User: The target is an archaeal ketosteroid isomerase-related protein.

Target sequence: MDRTACVREYYRCLDADDYETLRSLLAPDFVQRRPDREFTGRDAFVSFMESERPVTDTTHELTTLCDAPMGIAAYGHVVAADGESLFEFIDVFRFDGDQITELETYA

Starting nanobody, numbered sequentially: QLQLVESGGGLVQAGGSLRLSCTASGSSKGMGWFRQGPGKEREFVAVINLRDGPTYYVDSVKGRFTISRDNAKNTLYLQMNSLKSEDTAVYYCAAFGASPKDARIYWGKGTRVTVSS

Expert: All structures and binding outcomes here are predictions, with no experimental support.

User: What does P100M do to the binder?

Expert: P100 makes a backbone hydrogen bond with target D36. Predicted binding is essentially unchanged, so proline stays. Methionine rests against D36 instead, apparently an even trade.

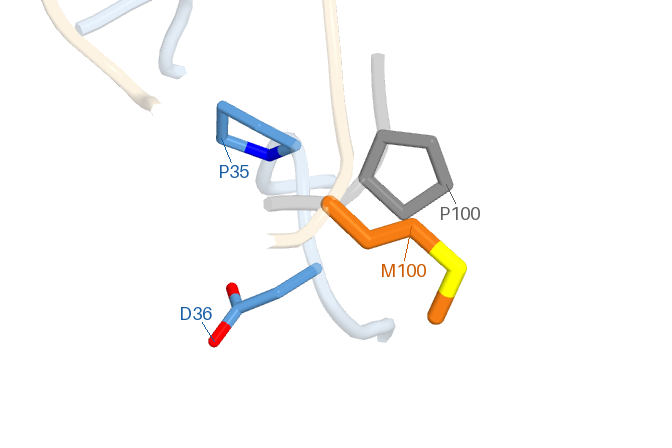
P100M near target P35 and D36, with the old side chain gray, the new one orange and target residues blue. Throughout, dashed lines are the polar contacts of just the one model drawn; the text counts only contacts that most of the models share.

User: What about P54S with Y56F?

Expert: P54 touches target M70, while Y56 lies against target A68, G71, I72, A73 and V92. The modelled interface improves, and this becomes the working design. Both positions keep their contacts, with S54 adding a hydrogen bond to target R94 and F56 reaching M70, although binder R42 loses its salt bridge to target E88. Either mutation could be responsible.

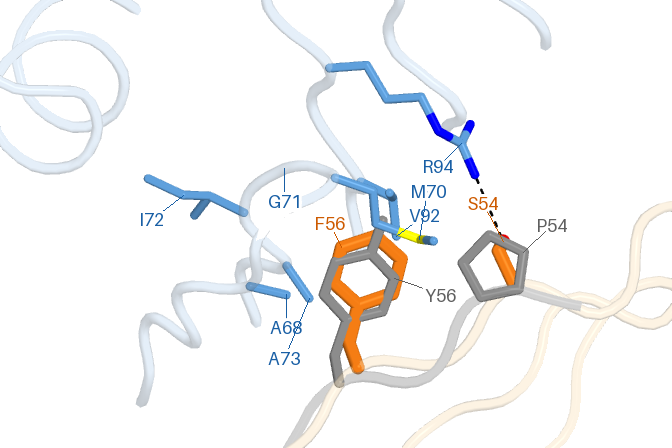
P54S and Y56F among target A68, M70, A73, V92 and R94.

User: And N49F?

Expert: N49 hydrogen-bonds to target E104 and Y106. Computed binding goes up, and F49 is carried forward. The ring meets target V92, suggesting that nonpolar packing suits this spot. Elsewhere, binder R42 regains its salt bridge, while binder R51 loses both its bridge to target E104 and its proximity to the target's like-charged R33 and R94.

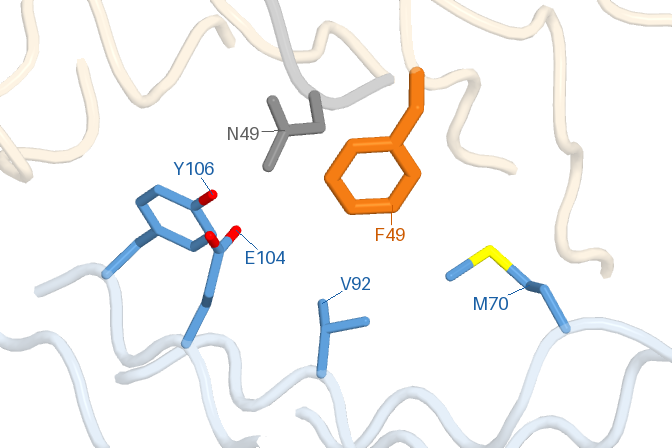
N49F beside target V92, E104 and Y106.

User: How do F49Y and R104E fare together?

Expert: F49 contacts target V92, and R104 grazes target A107. This variant underperforms the working design in silico. Y49 hydrogen-bonds to target E104 and Y106, while the new glutamate meets target P35, Y106 and A107. Losing the V92 contact may hurt, but the two effects cannot be separated.

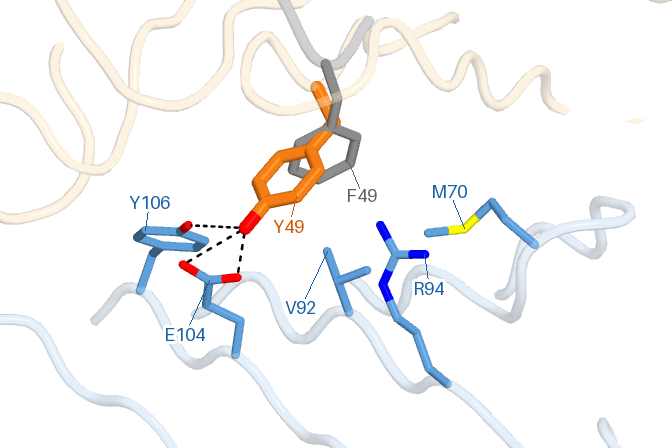
F49Y with target V92, E104 and Y106.

User: What happens with R51K?

Expert: R51 has no stable target contact at this stage. Predicted binding is improved, and K51 joins the working design. Lysine has no lasting partner either, so the contacts do not explain the gain.

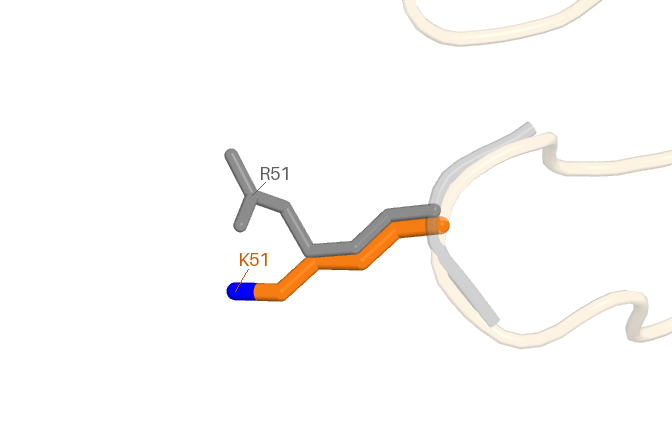
R51K, with no target residue near enough to draw.

User: And F56M with F96V?

Expert: F56 covers target C66, A68 and M70 through A73, while F96 touches target I90 and Y106. The modelled interface deteriorates sharply. M56 retains only C66, A68 and A73, and V96 only Y106. Both replacements probably leave surface uncovered that the rings fill.

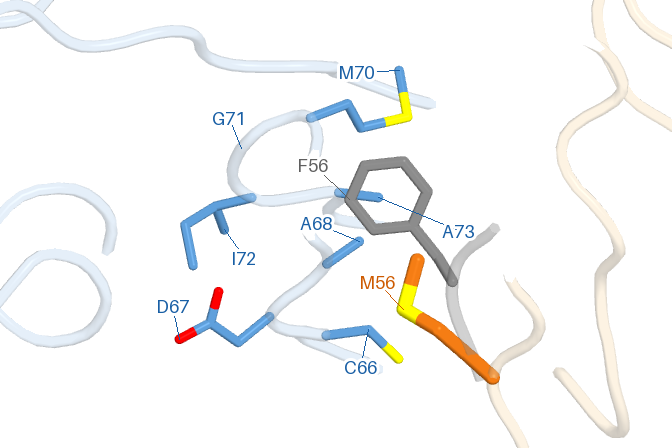
F56M against target C66, A68, M70 and A73.

User: What about F56T alone?

Expert: F56 spans that same target patch, from C66 to A73. Computed binding goes down steeply. Threonine hydrogen-bonds to the backbone of target D67 but gives up the ring's packing, which a small polar group seemingly cannot replace.

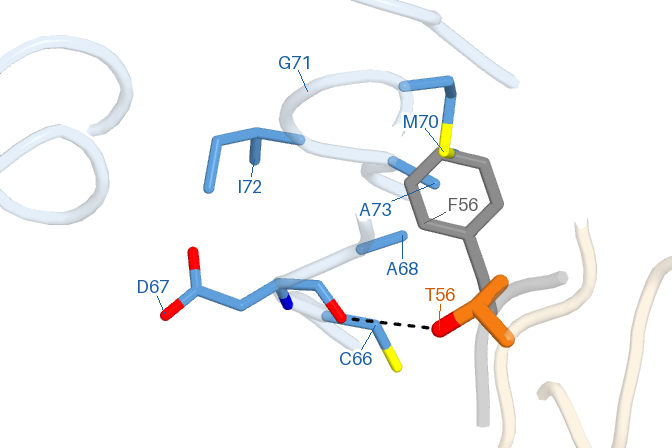
F56T near target D67, A68, M70 and A73.

User: How does F49M compare?

Expert: F49 sits against target V92. Predicted binding is about the same, and phenylalanine stays. Methionine also reaches V92, suggesting that nonpolar contact matters more here than aromaticity.

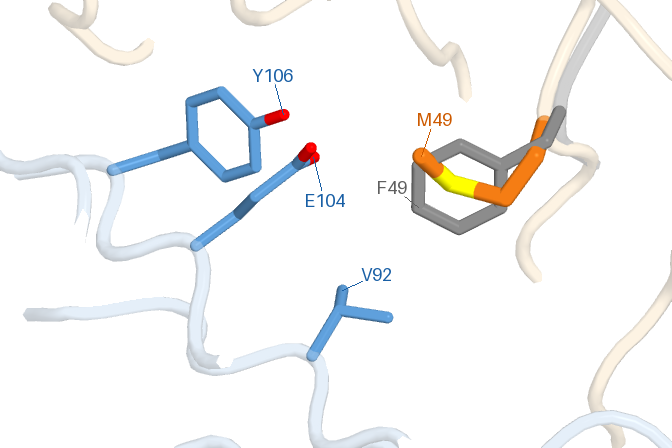
F49M beside target V92, E104 and Y106.

User: What do F56Y and F96L do together?

Expert: F56 lies on the patch around target A68, and F96 on target I90 and Y106. The variant performs comparably in silico and is not adopted. Y56 holds A68 and G71 through A73, while L96 touches only Y106. An aromatic at 56 and a sizeable nonpolar residue at 96 appear sufficient.

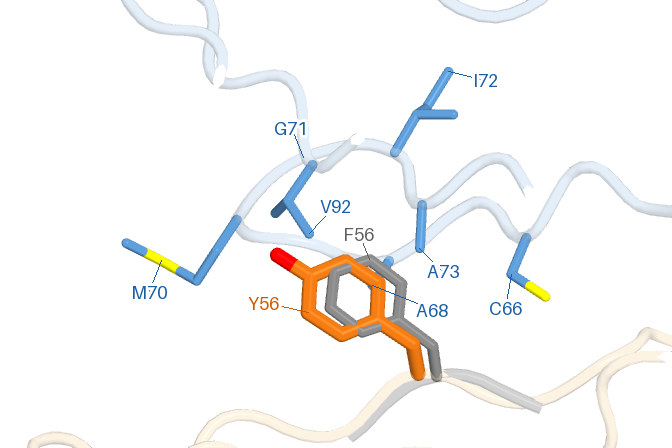
F56Y over target A68, G71, I72 and A73.

User: And I105V?

Expert: I105 contacts target F89, I90, Y106 and A107, with a backbone hydrogen bond to A107. Predicted binding is reduced. Valine keeps everything except F89, so isoleucine's extra carbon probably supplies useful packing.

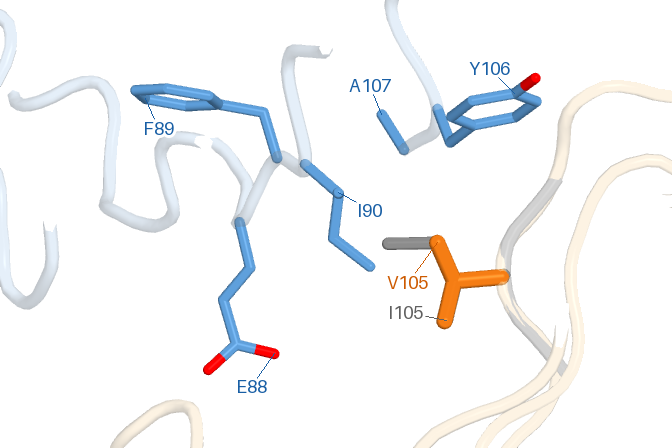
I105V among target F89, I90, Y106 and A107.

User: What about G97Y?

Expert: G97 only brushes target Y106. The modelled interface deteriorates. Tyrosine gains no real contact, binder K29 loses a salt bridge to target E104, and binder I105 loses its contact with Y106 and its backbone bond to target A107. The added bulk may displace neighbouring residues.

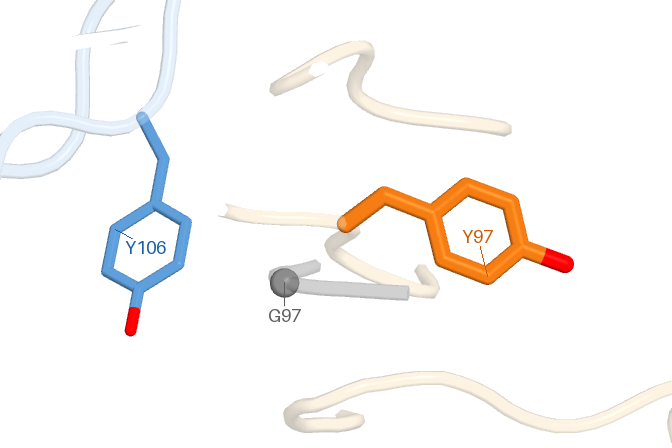
G97Y next to target Y106.

User: How does F49Y fare with I105V?

Expert: F49 touches target V92, and I105 meets target F89, I90, Y106 and A107. Computed binding goes down. Y49 keeps V92, adds target M70 and hydrogen-bonds to target E104, while V105 again misses F89. Since I105V is unfavorable alone, tyrosine need not be at fault.

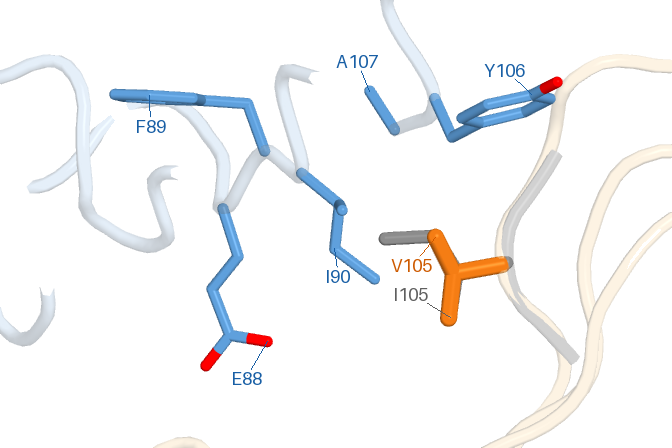
I105V in the paired variant, with target F89, I90, Y106 and A107.

User: And G97L?

Expert: G97 lies at the edge of target Y106. The variant underperforms in silico. Leucine hardly engages Y106, and binder A103 and I105 both lose their backbone bonds to target A107. As with tyrosine, the loop seems to accommodate a large side chain poorly.

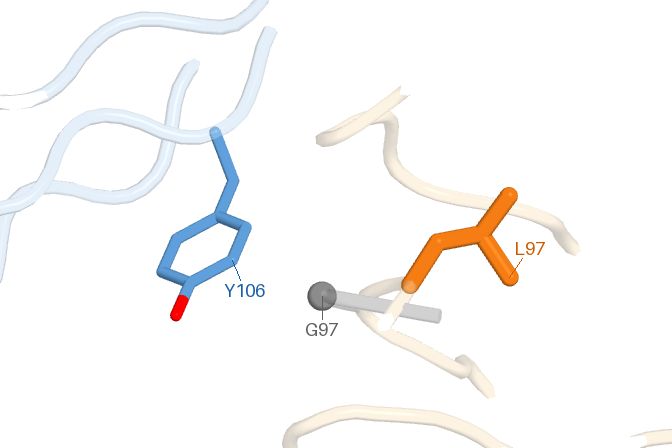
G97L next to target Y106.

User: What does F56L do?

Expert: F56 rests on target C66, A68 and M70 through A73. Predicted binding is reduced. Leucine reaches only A68, M70 and A73, which suggests that hydrophobicity alone cannot substitute for a broad, flat ring.

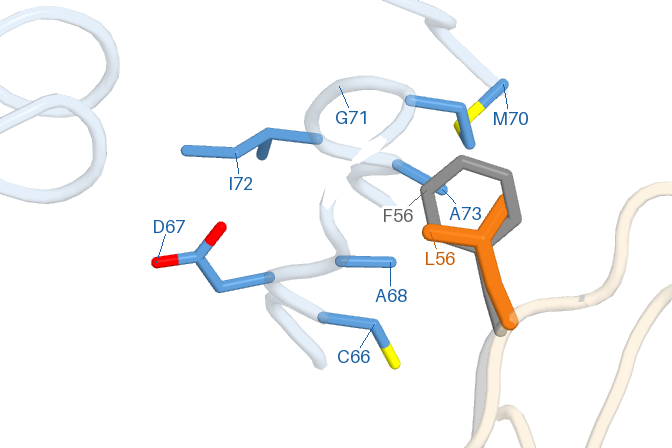
F56L against target A68, M70 and A73.

User: What about R104W?

Expert: R104 makes only glancing contact with target A107. Computed binding goes down. Tryptophan settles against A107 with no contact lost elsewhere, leaving the drop unexplained.

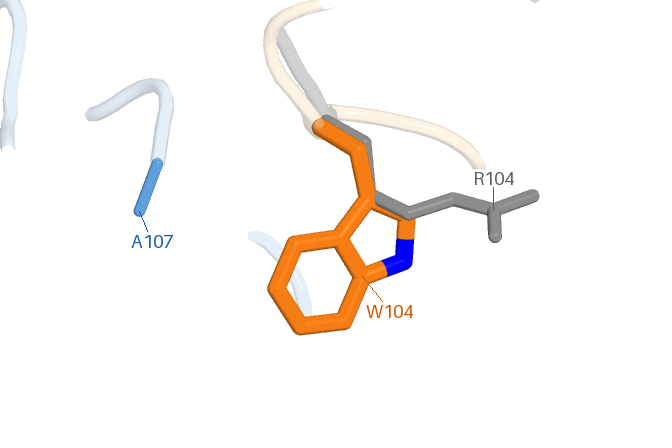
R104W beside target A107.

User: And S54P?

Expert: S54 touches target M70. The modelled interface holds roughly level, and serine stays. Proline makes the same contact, so serine appears dispensable in this background.

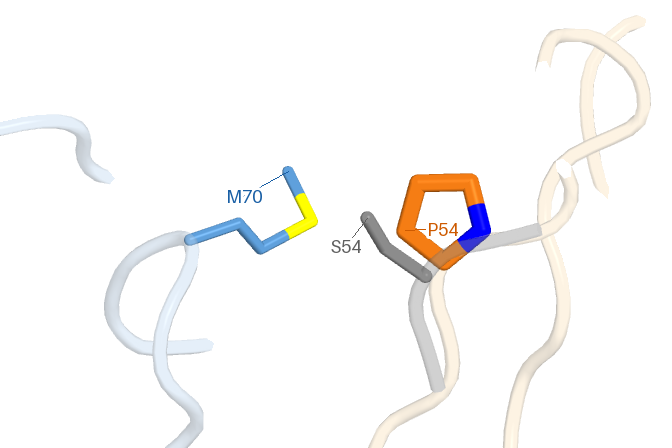
S54P beside target M70.

User: How do F49I and A103S fare?

Expert: F49 contacts target V92, while A103 touches target P35 and forms a backbone bond with target A107. This variant outperforms the working design in silico and replaces it. I49 reaches both V92 and target Y106, and S103 lies against P35 and A107 without that bond. The wider packing at 49 may help, but neither mutation is tested alone.

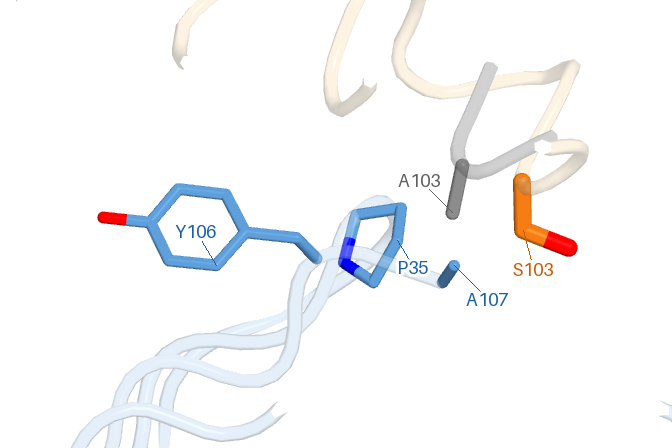
A103S near target P35, Y106 and A107, with the old binder overlaid on the new pose.

User: What about D52E with F96N?

Expert: D52 forms a salt bridge with target R94, and F96 leans on target I90 and Y106. Predicted binding is greatly reduced. E52 preserves the bridge, whereas N96 retains only Y106. Leucine also loses I90 in a tolerated variant, so asparagine's polarity is a plausible cause, though D52E may contribute.

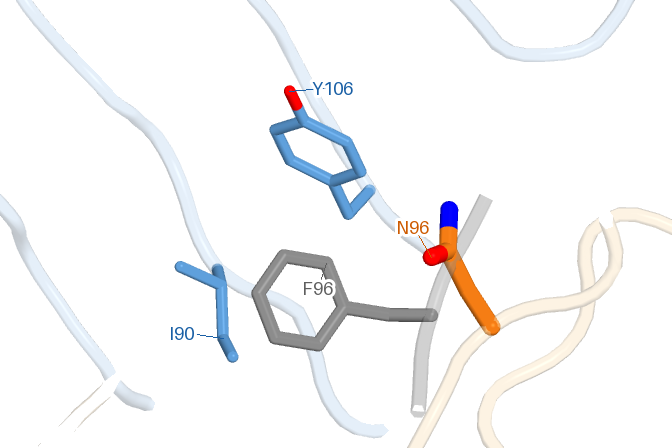
F96N with target I90 and Y106.

User: Which design ranks highest overall?

Expert: The one carrying N49I, R51K, P54S, Y56F and A103S, which far outperforms the start in silico and has a confidently predicted interface.

Its sequence: QLQLVESGGGLVQAGGSLRLSCTASGSSKGMGWFRQGPGKEREFVAVIILKDGSTFYVDSVKGRFTISRDNAKNTLYLQMNSLKSEDTAVYYCAAFGASPKDSRIYWGKGTRVTVSS

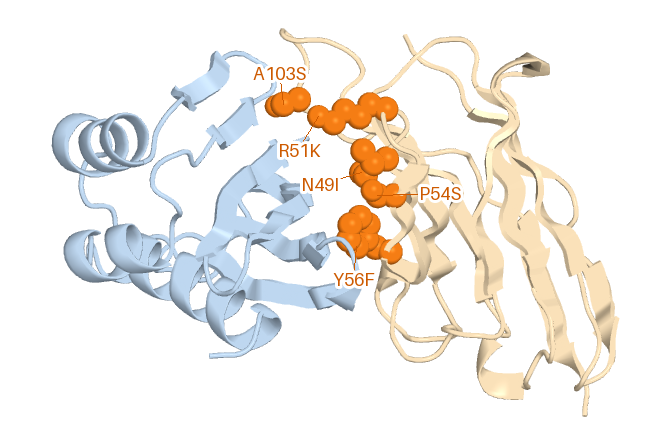
The final complex, with the target pale blue, the binder pale orange and side chains that differ from the start as orange spheres.

User: What does this target want from a binder?

Expert: The predictions favor nonpolar coverage of the target's strands and nearby Y106. That means an aromatic ring at binder position 56 over target A68 and G71 through A73, and a hydrophobic residue at binder position 49 against target V92. They also favor a sizeable nonpolar side chain at binder position 96 by target Y106, and isoleucine at 105 by target I90 and A107.

Around this core, binder F34 and F44 cover target Y75, and binder K51 and D52 pair with target E104 and R94 respectively, though no variant isolates these interactions. Binder positions 54 and 100 tolerate the alternatives tried.

The models disfavor losing the ring at 56, adding bulk at 97, shortening 105 and placing tryptophan at 104. Small or polar residues at 96 also look risky, although that evidence comes only from paired mutations. New hydrogen bonds do not reliably make up for lost packing.